The target is a RusA family crossover junction endodeoxyribonuclease from Bacillota.

Target sequence: MIVTFIIEGEPHGKGRHRTTRTGHTYTPPKTVAYESKVKACYMERTIGEALQGPLKATIEAYYTIPKSRSKKVKEEMRKNLVRPTKKPDADNVSKSVLDALNGVAYKDDSSVVELIVNKYWADEGFVKVTLEEIY

Starting nanobody, numbered sequentially along the chain: QVQLAETGGGLVQPGGARTLSCAASESISNALLMGWYRQAPGKPRELVAEITLGGATKYGDSLKGRFTISRDNAANTVNLQMNNLAPEDTALYYCNAIFYLRGRILEYWGQGTQVTVSS

All structures and binding effects described here were computed, not measured in a laboratory.

## Variant 1: L32->I and G55->L

The binder's L32, in CDR1, rested against target E124 and F126, while G55 in CDR2 had no consistent partner. The variant was predicted to bind more weakly than the start, which remained the working design. No reliable binding geometry emerged, so contacts could not explain the loss.

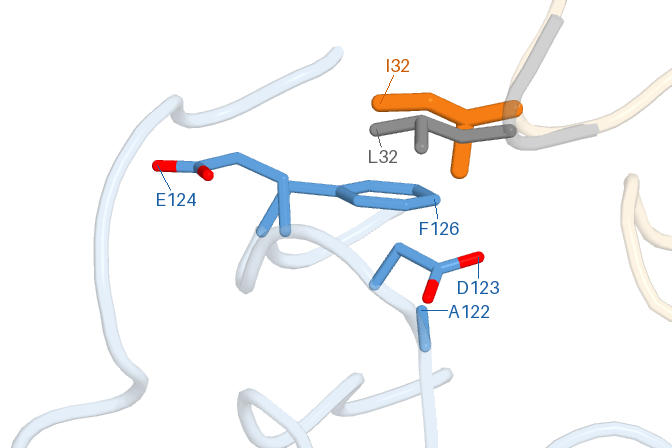
L32->I near target D123, E124 and F126, with the old side chain gray, the new one orange and target residues blue. Each close-up shows one of several predicted models, with close polar atoms joined by dashes; the text goes by what most predictions agree on, which may be fewer bonds.

## Variant 2: I105->V and L106->R

In CDR3, I105 lay against target E8 and F126, and L106 made no lasting contact. Predicted binding was far tighter, and this became the working design. V105 kept both partners and added a backbone hydrogen bond to E8, while R106 grazed target I6. Binder I98 gained contact with F126, although binder D61 lost its salt bridge to target K56. The loop may have settled closer to the target, through either edit or both.

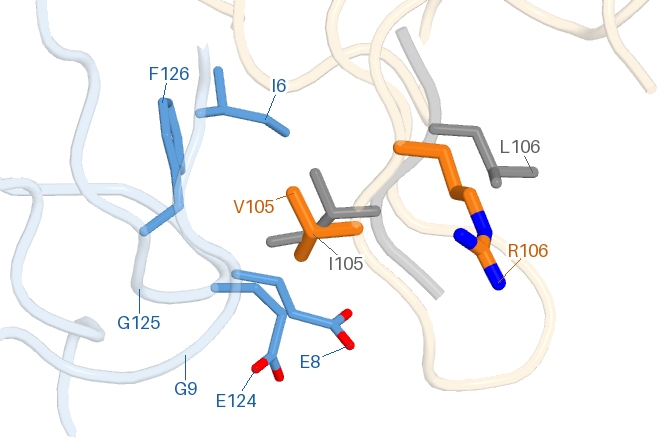
I105->V and L106->R beside target I6, E8 and F126.

## Variant 3: L53->S and I98->V

L53 in CDR2 brushed target D123, and I98 in CDR3 covered target I6 and F126. This variant was predicted to bind more tightly, so both edits were carried forward. V98 retained the same hydrophobic partners, and S53 lightly touched target R78 and D123. A small polar residue plausibly suited those charged neighbours better than leucine, though the edits were never separated.

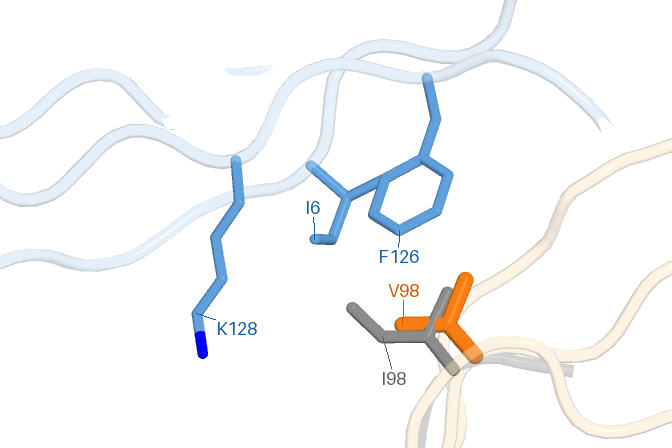
I98->V with target I6, F126 and K128.

## Variant 4: L32->N and G54->D

L32 sat against target D123, E124 and F126, while G54 in CDR2 skimmed target R78 and K79. The pair was predicted to bind much more weakly and was discarded. The complex could not be modelled with confidence, but losing leucine's nonpolar contact with F126 was one possible cause.

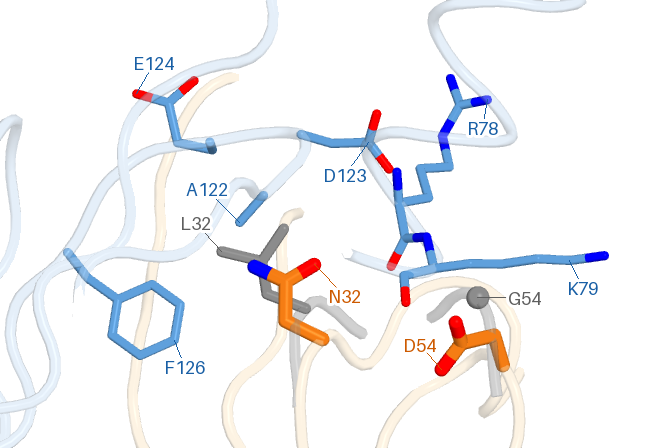
L32->N and G54->D with target R78, K79, D123, E124 and F126.

## Variant 5: L33->V and A56->P

L33 in CDR1 touched target F126, and A56 in CDR2 nestled against target K79 and N80. Much weaker binding was predicted, leaving the working design unchanged. V33 still reached F126, but P56 kept only K79, and binder T52 lost its hydrogen bond to the backbone of target R78. Proline's rigid ring may have shifted CDR2.

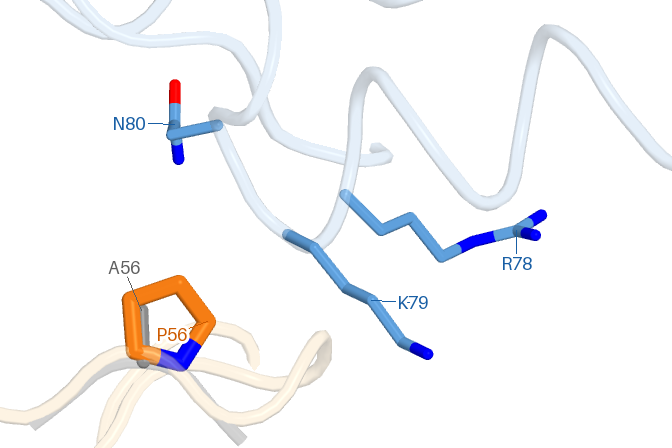
A56->P beside target R78, K79 and N80.

## Variant 6: L32->Y and G54->V

These edits replaced the leucine against target D123, E124 and F126 and the glycine bordering target R78 and K79. The variant was predicted to bind far more weakly and was dropped. With no dependable model of the complex, crowding by the larger side chains remained only a guess.

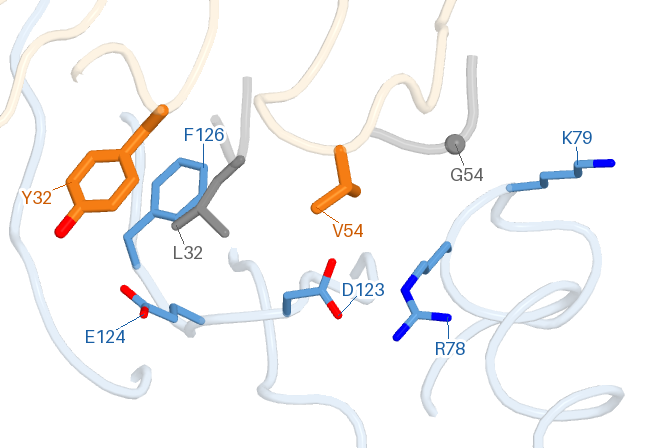
L32->Y and G54->V near target R78, K79, E124 and F126.

## Variant 7: Y100->L and R106->N

In CDR3, Y100 leaned on target E124, and R106 now lightly touched target E8. Predicted binding weakened, and neither edit was kept. L100 still met E124, but N106 had no stable partner. Binder R104 lost its salt bridge to E8, and V105 lost its backbone hydrogen bond and packing there, suggesting that the edits had loosened the loop beyond their own positions.

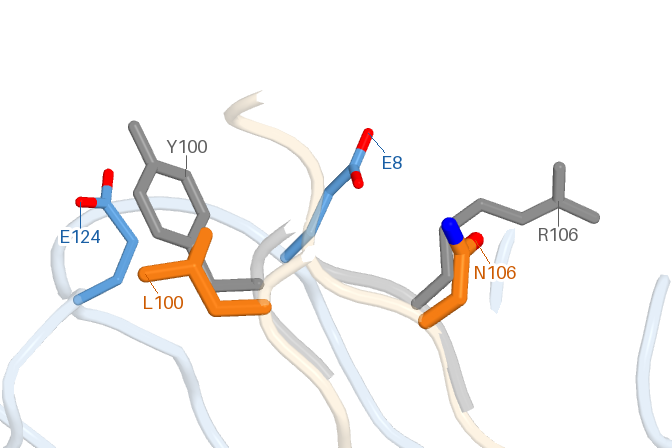
Y100->L and R106->N with target E8 and E124.

## Variant 8: G54->A and Y100->W

G54 made only glancing contact with target R78 and K79, while Y100 rested on target E124. The prediction was for far weaker binding, so the working design stood. A54 pressed against R78 and K79, and W100 extended to target D123. However, binder T52 lost its bond to R78, and A56 left target K79 and N80. Even a methyl group at 54 may have displaced CDR2, though tryptophan could also have contributed.

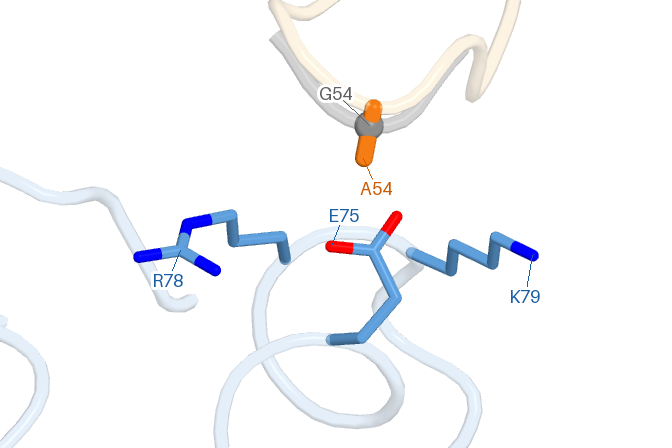
G54->A near target E75, R78 and K79.

## Variant 9: V105->P and R106->L

V105 touched target E8, E124 and F126 and hydrogen-bonded to E8 through its backbone, while R106 grazed E8. This variant was predicted to bind much more weakly and was set aside. Its placement on the target was uncertain. Proline has no backbone NH and restricts loop shape, either of which could have disrupted the bond to E8.

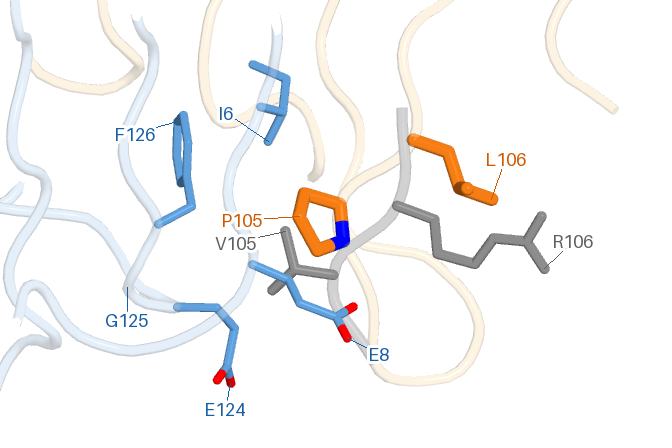
V105->P and R106->L with target I6, E8, E124 and F126.

## Variant 10: G55->W and E107->V

G55 just reached target R78, while E107 in CDR3 touched target I6 and formed a salt bridge with target R45. Binding was predicted to be far weaker, and the edits were abandoned. W55 found no steady partner, and V107 kept only I6. Binder Y37 gained target T4, but the binder's T52, A56 and V105 lost contacts with target R78, K79 and F126, respectively. Both loops appeared to have been disturbed.

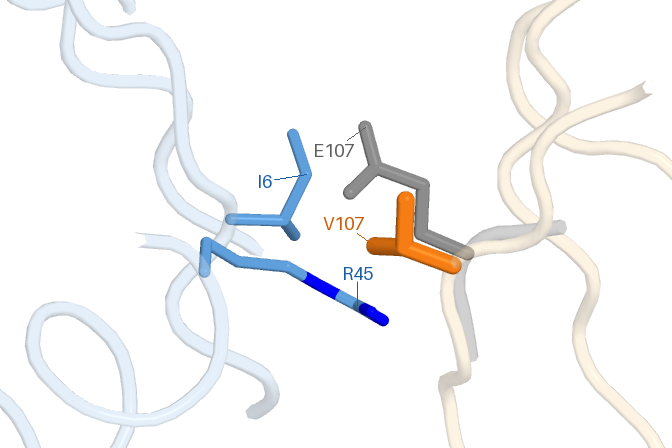
E107->V beside target I6 and R45.

## Variant 11: T52->N and E107->M

T52 in CDR2 hydrogen-bonded to the backbone of target R78, and E107 contacted target I6 and paired with target R45. Tighter binding was predicted, making this the working design. N52 preserved the bond to R78. M107 lay against target F5 and I6 and made a backbone hydrogen bond to target R45, while binder L33 gained target Y62. The salt bridge was therefore dispensable here, perhaps offset by methionine's flexible, nonpolar reach, though N52 may have shared the credit.

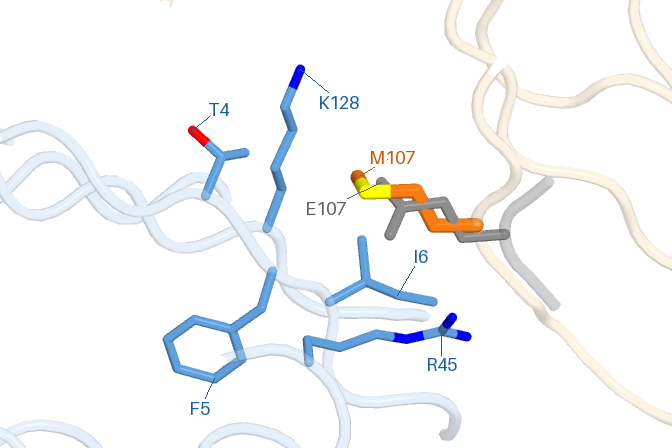
E107->M with target T4, F5, I6 and R45.

## Variant 12: S53->N and G54->P

S53 now hydrogen-bonded to target D123, and G54 sat loosely beside target R78 and K79. The variant was predicted to bind more weakly and was not retained. N53 had no consistent contact. P54 rested against R78 and K79, and binder M107 gained target T4, but binder A56 lost target N80. The missing hydrogen bond or a stiffened loop could have been responsible.

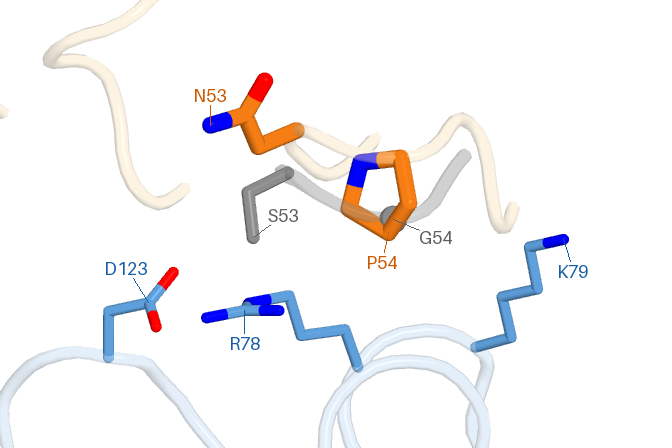
S53->N and G54->P near target R78, K79 and D123.

## Variant 13: L32->F and A56->M

L32 contacted target D123, E124 and F126, and A56 fitted against target K79 and N80. Predicted binding became much weaker, so the working design stayed. F32 kept leucine's partners, M56 traded K79 for target Y120, and binder V105 gained target I6. These changes did not clearly account for so large a loss.

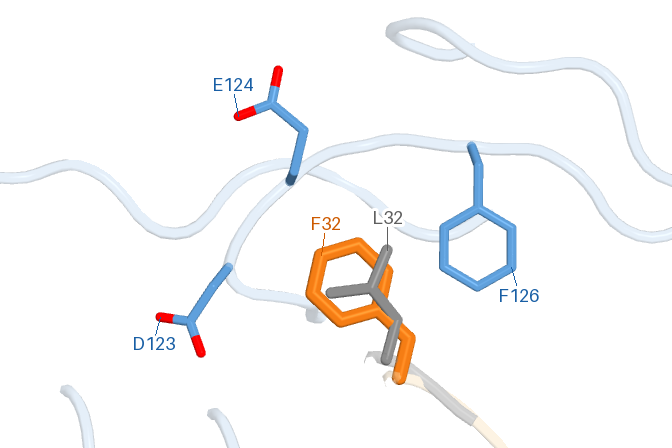
L32->F with target D123, E124 and F126.

## Variant 14: L33->N and Y100->F

L33 lay between target Y62 and F126, and Y100 touched target E124. Weaker binding was predicted, and both edits were left behind. F100 still met E124 and binder M107 gained target T4, but N33 only brushed target Y62 and K128. Polar asparagine probably suited the aromatic patch less well, although losing tyrosine's hydroxyl may also have mattered.

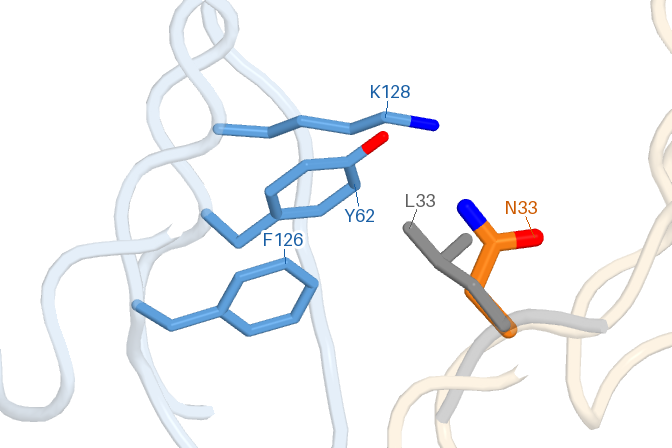
L33->N beside target Y62, F126 and K128.

## Variant 15: G54->D and K58->R

G54 bordered target R78 and K79, and K58 in CDR2 formed a salt bridge with target E60. This pair was predicted to bind far more weakly and was rejected. D54 lay against R78 and K79 without forming a salt bridge. R58 kept E60 and hydrogen-bonded to target Y120, but approached the like-charged target K128. Binder P44 and A56 lost target M1 and N80, respectively. Repulsion or a displaced CDR2 may have outweighed the new contacts.

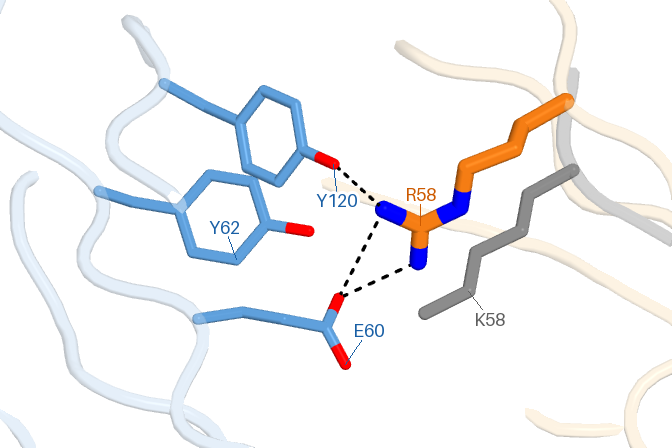
K58->R with target E60, Y62 and Y120.

## The final design

Variant 11 was the best overall and was predicted to bind far more tightly than the start, with a confidently modelled interface. It carried T52->N, L53->S, I98->V, I105->V, L106->R and E107->M.

Final sequence: QVQLAETGGGLVQPGGARTLSCAASESISNALLMGWYRQAPGKPRELVAEINSGGATKYGDSLKGRFTISRDNAANTVNLQMNNLAPEDTALYYCNAVFYLRGRVRMYWGQGTQVTVSS

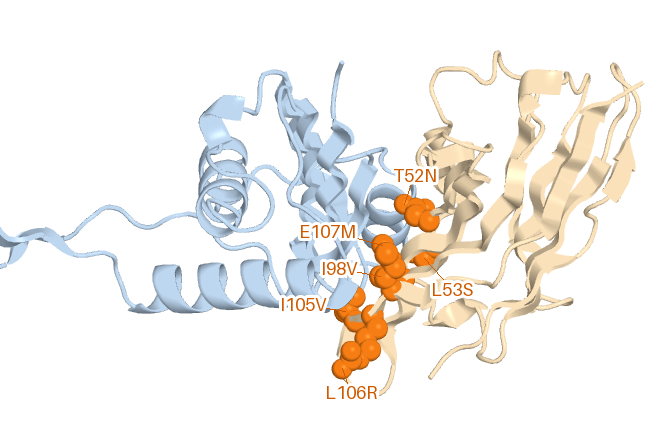
The final complex, with the target pale blue, the binder pale orange and side chains that differ from the start as orange spheres.

## What the target wants

The predictions favored moderately sized nonpolar side chains over the target's F5, I6, Y62 and F126, supplied by binder L32, L33, V98, V105 and M107. Around this patch they favored Y100 against target E124, a backbone hydrogen bond from V105 to target E8, and arginines at 104 and 106, which formed salt bridges with target E8 and E44 in the final model.

In CDR2, they favored compact polar residues, with N52 bonding to the backbone of target R78 and S53 to target D123, followed by small residues at 54 to 56. Binder K58 paired with target E60, binder E50 and Y37 engaged target K128, and binder P44 covered target M1 and I2.

The predictions argued against replacing L32 or Y100, adding side chains at G54 or G55, enlarging A56, making position 33 polar, or placing proline at 105. Because every edit came paired with another, these were patterns rather than isolated effects.